Redesigning a nanobody against a UPF0033 domain-containing protein, step by step

The target is a small UPF0033 domain-containing protein, and the sequence modelled here may be only one domain of it. The binder is a nanobody, a single antibody domain that reaches its target mainly through three loops, CDR1, CDR2 and CDR3. Both chains are numbered sequentially from their first residue, so the nanobody numbers do not follow an antibody scheme.

The target sequence is: MAEANEELDVRGLNCPQPILRLRVGLKKIKPGQVLQVIATDPGSTRDIMTFCEQTDNTLLSSSQEAGNYIFFIQKD

The starting nanobody is: QVQLVESGGGLVQVGGSLRLSCVVSGSISSTYAMGWYRQAPGKRREMVADIKQLGSTKYAGSVKGRFTISRDNAKKTSYLQMNNVKPEDTGVYYCRLRTLGDYWGQGTQVTVSS

All the structures here, and every statement about better or worse binding, come from computation and not from experiment.

In the starting model, the nanobody sits across a helix end and a neighbouring strand of the target. CDR2 gathers around the target's Glu53: Gln53, Leu54 and Ser56 all hydrogen-bond to it, and Leu54 also rests against the target's Met49. Lys52 of the binder reaches the backbone of the target's Cys52, Thr55 and Asn57 and forms a salt bridge with its Asp76. CDR1 contributes Thr31, which lies against the target's Leu59 and Leu60. In CDR3, Arg98 bonds to the target's Thr58 and Gln74 and pairs with Asp76, Thr99 bonds to the backbone of Leu60, and Leu100 covers Ser61 and Phe72.

The first step is Gly101Glu, near the end of CDR3. With this change, the hold of the binder on the target is predicted to tighten, and Glu101 is carried forward. Neither the old glycine nor the new glutamate makes a steady contact. Elsewhere, the binder's Tyr32 settles against the target's Met49, Leu59 and Ser61, while Gln53 and Ser56 each lose a hydrogen bond to the target's Glu53. One possible reason for the gain is attraction between the new negative charge and the positively charged start of the target chain, though the contacts do not show this directly.

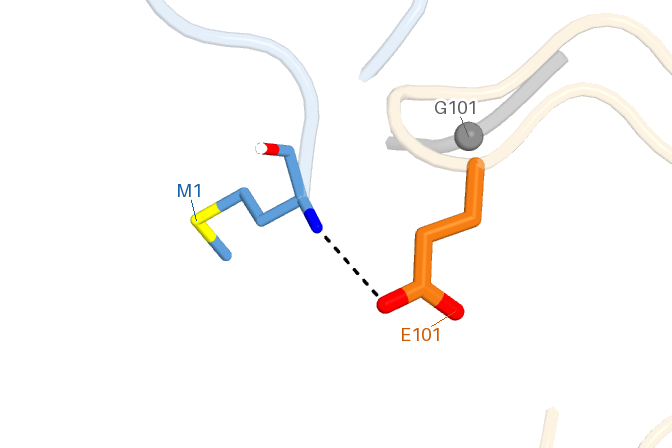
Close-up of Gly101Glu, with the old side chain in gray, the new one in orange and the target's Met1 in blue. Throughout, dashed lines are the polar contacts of just the one model drawn; the discussion ignores those that don't recur across predictions.

The second step is Arg98Leu, in CDR3. It would seem that this change leaves the predicted affinity for the target lower, so Arg98 stays. The arginine bonds to the target's Thr58 and Gln74, lies against Thr58 and forms a salt bridge with Asp76. Leucine keeps only a light touch on Leu60. The binder's Lys58 picks up a salt bridge with Asp76, but this does not appear to make up the difference. The likely reason is that leucine has neither the charge nor the hydrogen-bonding groups that this polar patch calls for.

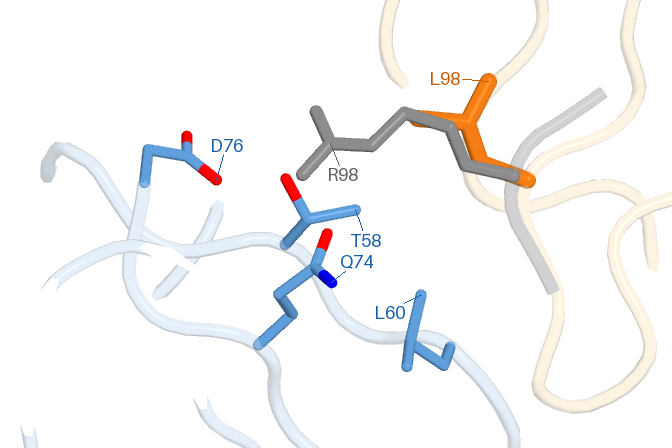
Close-up of Arg98Leu, with the target's Thr58, Leu60, Gln74 and Asp76.

The third step is Thr99Ser, also in CDR3. The effect of this change on binding is predicted to be negative, and the best design so far keeps Thr99. The contacts alone would not have told us so. Thr99 only grazes the target's Leu60 in this model, whereas Ser99 hydrogen-bonds to the backbone of Leu60. Thr31, Gln53 and Ser56 gain hydrogen bonds too. Against that, Tyr32 loses its packing on the target's Met49, Leu59 and Ser61. The contacts point both ways, and the reason stays open.

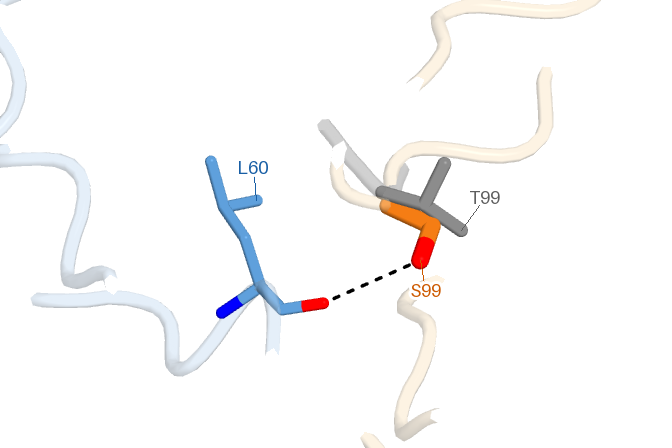
Close-up of Thr99Ser, with the target's Leu60.

The fourth step is Ala33Ile, at the end of CDR1. Per the model, this change probably impairs recognition of the target, and by a wide margin, so Ala33 remains. The alanine lies close to the target's Thr58 without gripping it. With isoleucine, the model no longer settles on a reliable placement of the binder, so there are no new contacts to interpret. Size is the plausible cause: a bulky, branched side chain probably does not fit where a small one did.

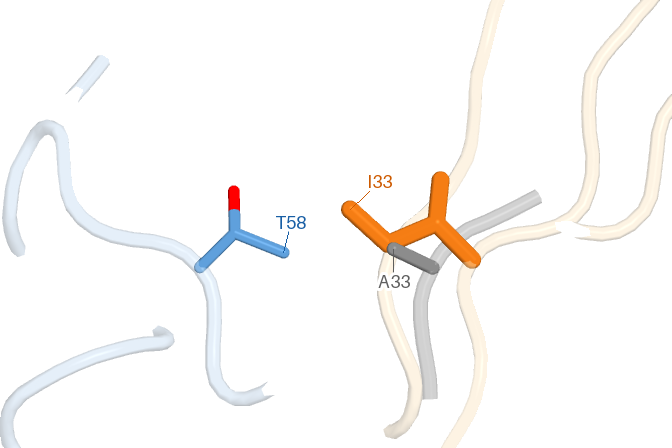
Close-up of Ala33Ile, with the target's Thr58.

The fifth step is Gln53Tyr, in CDR2. With this change, the binder's hold on the target is predicted to tighten, and Tyr53 joins the best design so far. Both side chains rest against the target's Met49, so the contact is the same in kind. The aromatic ring probably suits the greasy methionine better than glutamine's polar amide does.

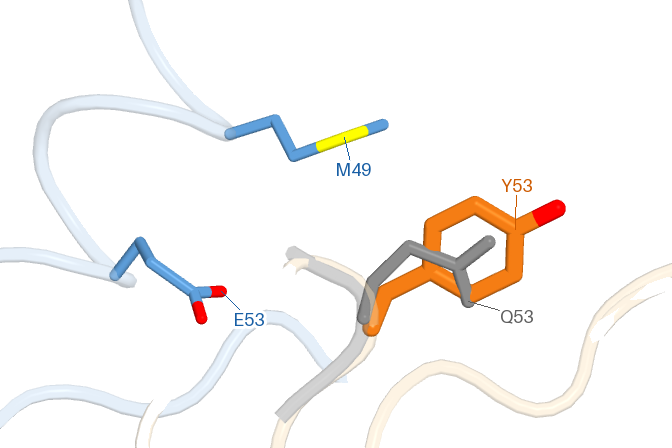
Close-up of Gln53Tyr, with the target's Met49 and Glu53.

The sixth step makes two changes side by side in CDR2, Tyr53Asp and Leu54Ile. It would seem that together they leave the predicted affinity far lower, and neither is kept. Beforehand, Tyr53 covers the target's Met49, while Leu54 covers Met49 and Glu53 and holds Glu53 through a backbone hydrogen bond. Afterwards the model finds no dependable placement. Aspartate brings a negative charge close to the target's own Glu53, and repulsion may well contribute, but this step cannot divide the blame between the two changes.

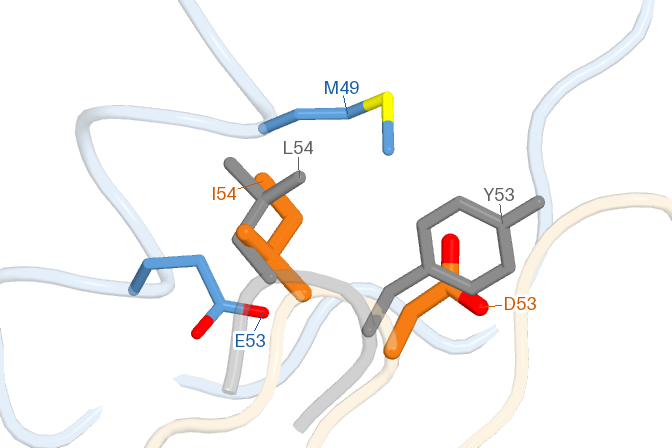
Close-up of Tyr53Asp and Leu54Ile, with the target's Met49 and Glu53.

The seventh step pairs Ser56Gly in CDR2 with Leu100Arg in CDR3. The effect of the pair on binding is predicted to be strongly negative, and the best design so far is unchanged. Gly56 keeps the backbone hydrogen bond to the target's Glu53 but loses the serine's packing there. Leu100 nestles against the target's Ala2 and Phe72. Arg100 touches more, reaching Met1, Ser61 and Phe72 and bonding to Ala2, while Tyr32 loses its contacts with Leu59, Ser61 and Ser62. A charged side chain probably pays a price for sitting in so greasy a spot, but the two changes were not tested apart.

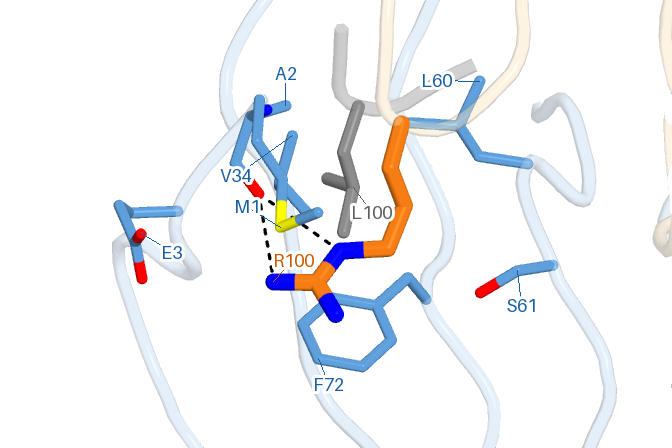
Close-up of Leu100Arg, with the target's Met1, Ala2, Glu3, Val34, Leu60, Ser61 and Phe72.

The eighth step combines Tyr32Asn in CDR1 with Tyr53Glu in CDR2. Per the model, the pair probably impairs recognition of the target severely, and both tyrosines stay. Tyr32 lies against the target's Met49, Leu59, Ser61 and Ser62, and asparagine in its place finds no steady partner. The binder's new glutamate still covers Met49 and gains a backbone hydrogen bond to the target's Glu53. The loss of a large aromatic surface at position 32 is a likely contributor, although the added negative charge at position 53 may matter as well.

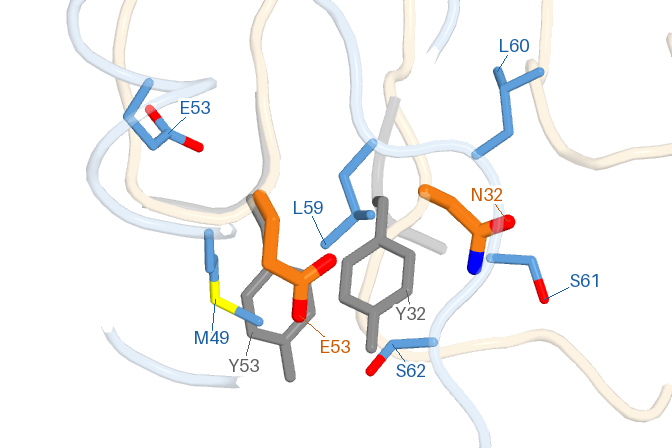
Close-up of Tyr32Asn and Tyr53Glu, with the target's Met49, Glu53, Leu59, Leu60, Ser61 and Ser62.

The ninth step is Leu54Val, in CDR2. With this change, the binder's hold on the target is predicted to loosen greatly, so Leu54 is retained. Yet valine keeps the leucine's listed contacts: it still lies against the target's Met49 and Glu53, and its backbone still bonds to Glu53. The contacts therefore explain little. Valine is shorter, and probably fills the space beside Met49 less well.

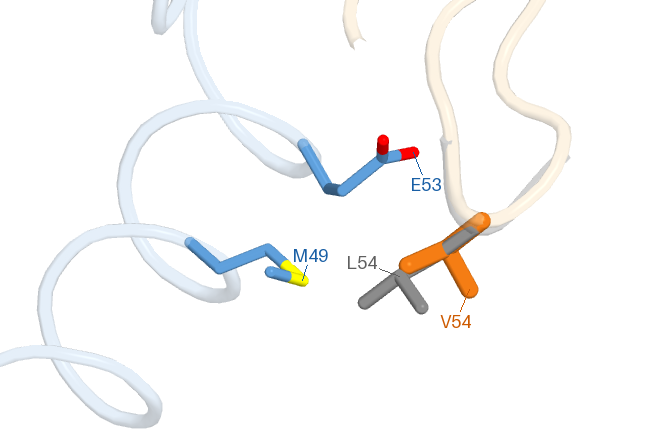
Close-up of Leu54Val, with the target's Met49 and Glu53.

The tenth step is Thr31Gly, in CDR1. It would seem that this change leaves the predicted affinity higher, and Gly31 is carried forward. Thr31 has no steady contact in the best design so far. Gly31 forms backbone-to-backbone hydrogen bonds with the target's Leu60 and Ser61, and neighbouring Ser30 does the same with Ser62. Thr99 also regains its bond to the backbone of Leu60, and Tyr53 gains a backbone bond to Glu53. Tyr32 gives up its packing on Leu59, Ser61 and Ser62. With no side chain in the way, glycine probably lets this loop pair with the target's strand.

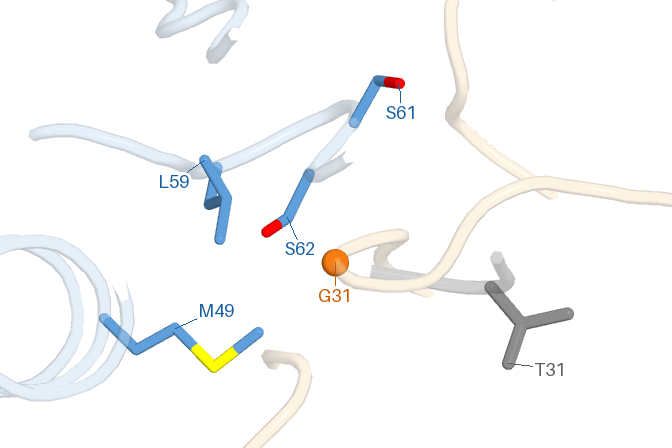
Close-up of Thr31Gly, with the old binder laid onto the new pose and the target's Met49, Leu59, Ser61 and Ser62.

The eleventh step is Gly55Leu, in CDR2. The effect of this change on binding is predicted to be strongly negative, and Gly55 stays. The glycine's backbone hydrogen-bonds to the target's Glu53, while leucine merely brushes that residue. Ser30, Gly31 and Thr99 also lose hydrogen bonds to the strand, and a new bond from Arg98 to Thr58 does not seem to compensate. The added bulk probably disturbs a tight part of the interface.

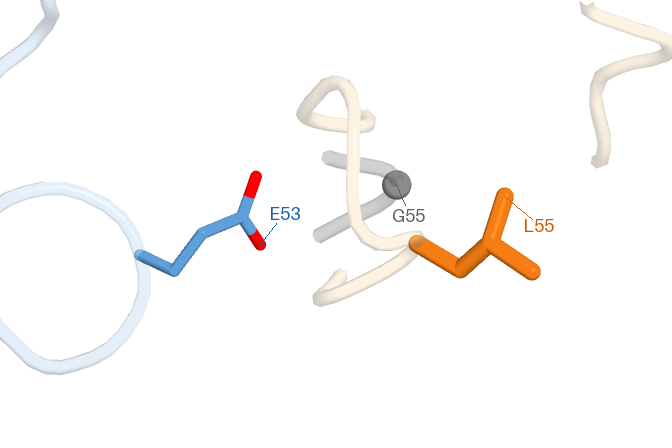
Close-up of Gly55Leu, with the target's Glu53.

The twelfth step is Gly31Phe, back in CDR1. Per the model, this change probably impairs recognition of the target, and Gly31 is kept. Phenylalanine makes no steady contact of its own, and the glycine's backbone bonds to Leu60 and Ser61 disappear. Thr99 loses its bond to Leu60, and Ser30 now reaches the backbone of Ser62 with its side chain instead of its own backbone. Tyr32 regains packing on Leu59 and Ser61. A large side chain here probably interferes with the pairing of loop and strand.

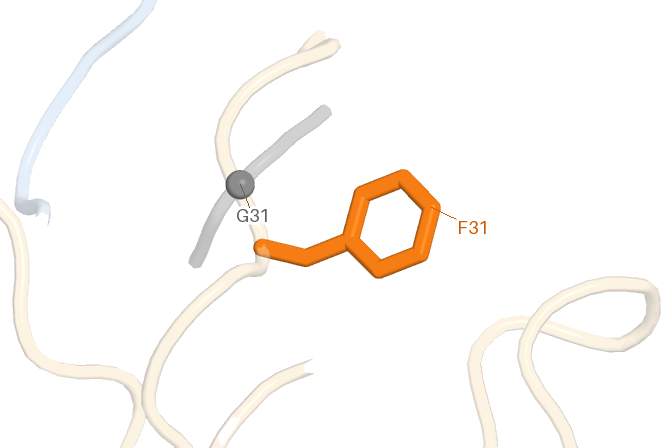
Close-up of Gly31Phe, with the old binder laid onto the new pose and no target residue near enough to be drawn.

The thirteenth step joins Gly31Ile and Tyr32Phe in CDR1. With these two changes, the binder's hold on the target is predicted to loosen greatly, and neither is adopted. Phe32 spreads over the target's Met49, Leu59, Leu60, Ser61 and Ser62, where Tyr32 had only skimmed Leu59 and Leu60. Ile31, however, touches nothing steadily, and the backbone bonds from positions 30 and 31 to the strand vanish, as do those of Tyr53 and Thr99. The extra greasy packing apparently does not repay the lost hydrogen bonds, though the share of each change is unknown.

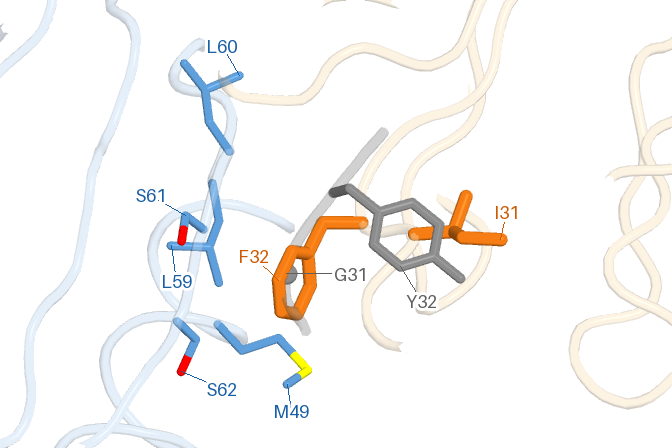
Close-up of Gly31Ile and Tyr32Phe, with the target's Met49, Leu59, Leu60, Ser61 and Ser62.

The fourteenth step brings together Ser30Ala in CDR1 and Thr99Asp in CDR3. It would seem that the pair leaves the predicted affinity much lower, and the best design so far stands. Ala30 keeps the backbone-to-backbone bond with the target's Ser62. Asp99 loses the threonine's hydrogen bond to the backbone of Leu60, and Arg98 no longer lies against Thr58. A negative charge is probably unwelcome beside Leu60, but the alanine cannot be cleared without a separate test.

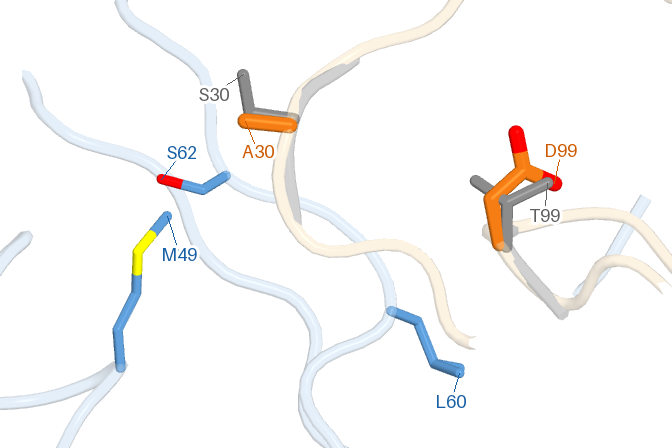
Close-up of Ser30Ala and Thr99Asp, with the target's Met49, Leu60 and Ser62.

The fifteenth step is Ser29Gln, at the outer edge of CDR1. The effect of this change on binding is predicted to be negative, so Ser29 remains. Serine sits lightly alongside the target's Ser61, Ser62 and Ser63. Glutamine finds no steady contact, and Gly31 loses its bond to Leu60. The longer side chain probably fits less easily at this edge.

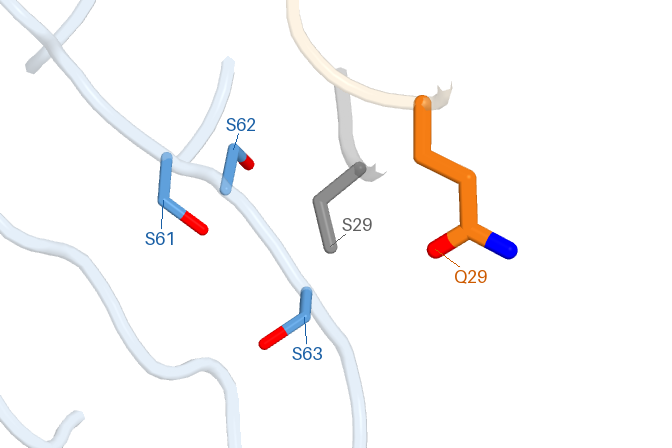
Close-up of Ser29Gln, with the target's Ser61, Ser62 and Ser63.

The sixteenth step couples Ser56Thr in CDR2 with Thr99Ser in CDR3. Per the model, the pair probably enhances recognition of the target, and both changes are carried forward. Thr56 keeps the backbone hydrogen bond to the target's Glu53 and adds one from its side chain, giving up the serine's packing there. Ser99 keeps the bond to the backbone of Leu60, while Gly31 loses its own bond to that residue. The extra hydrogen bond to Glu53 may help. Ser99 was unfavorable alone in an earlier background, and its part in this gain is not isolated.

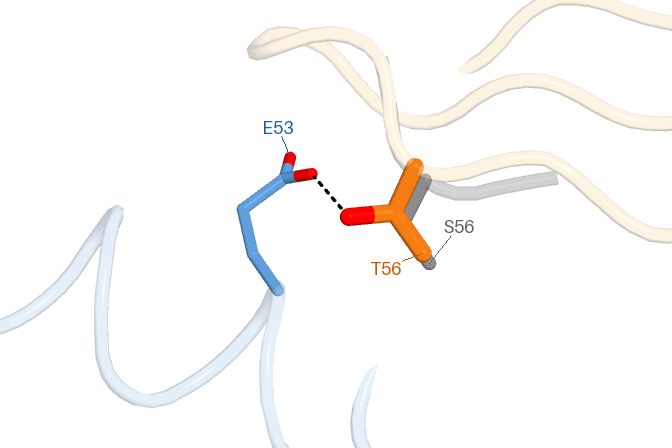
Close-up of Ser56Thr, with the target's Glu53.

This last design is the best overall, predicted to bind far better than the start. It differs by Thr31Gly, Gln53Tyr, Ser56Thr, Thr99Ser and Gly101Glu: QVQLVESGGGLVQVGGSLRLSCVVSGSISSGYAMGWYRQAPGKRREMVADIKYLGTTKYAGSVKGRFTISRDNAKKTSYLQMNNVKPEDTGVYYCRLRSLEDYWGQGTQVTVSS

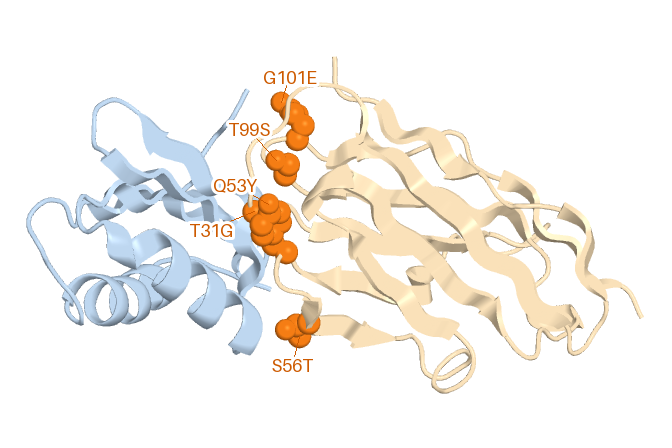
The whole final complex, with the target in pale blue, the binder in pale orange and the side chains that differ from the start as orange spheres.

In the final model, the target asks for different things in different places. Around its Met49 and Glu53, the predictions favor leucine at binder position 54, where even valine costs a great deal, and an aromatic tyrosine at 53. Acidic residues at 53 appeared only in losing pairs, so avoiding them is sensible but unproven. Position 55 should stay glycine, and 56 seems to suit a small hydroxyl side chain, with threonine favored only as part of a pair. Lys52, never varied, reaches the backbone of Cys52, Thr55 and Asn57.

Along the strand from Thr58 to Ser62, the predictions favor glycine at 31, so that the CDR1 backbone is free to pair, and small residues at 29 and 33. Position 32 is less settled, since both of its replacements failed in company. Arg98 should keep its charge and reach for Thr58 and Gln74. A small hydroxyl residue suits 99, though the choice between serine and threonine seems to depend on the surroundings, and aspartate there is suspect. Leu100 belongs against Ala2, Ser61 and Phe72, with arginine a doubtful substitute. Glu101 is favored near the start of the target chain, and in the final model its side chain bonds to the backbone of Met1.

The broader lesson is that added contacts are no guarantee of a better prediction. What the predictions favor is greasy side chains that fit, polar ones where partners exist, and little bulk where the loops run close to the target.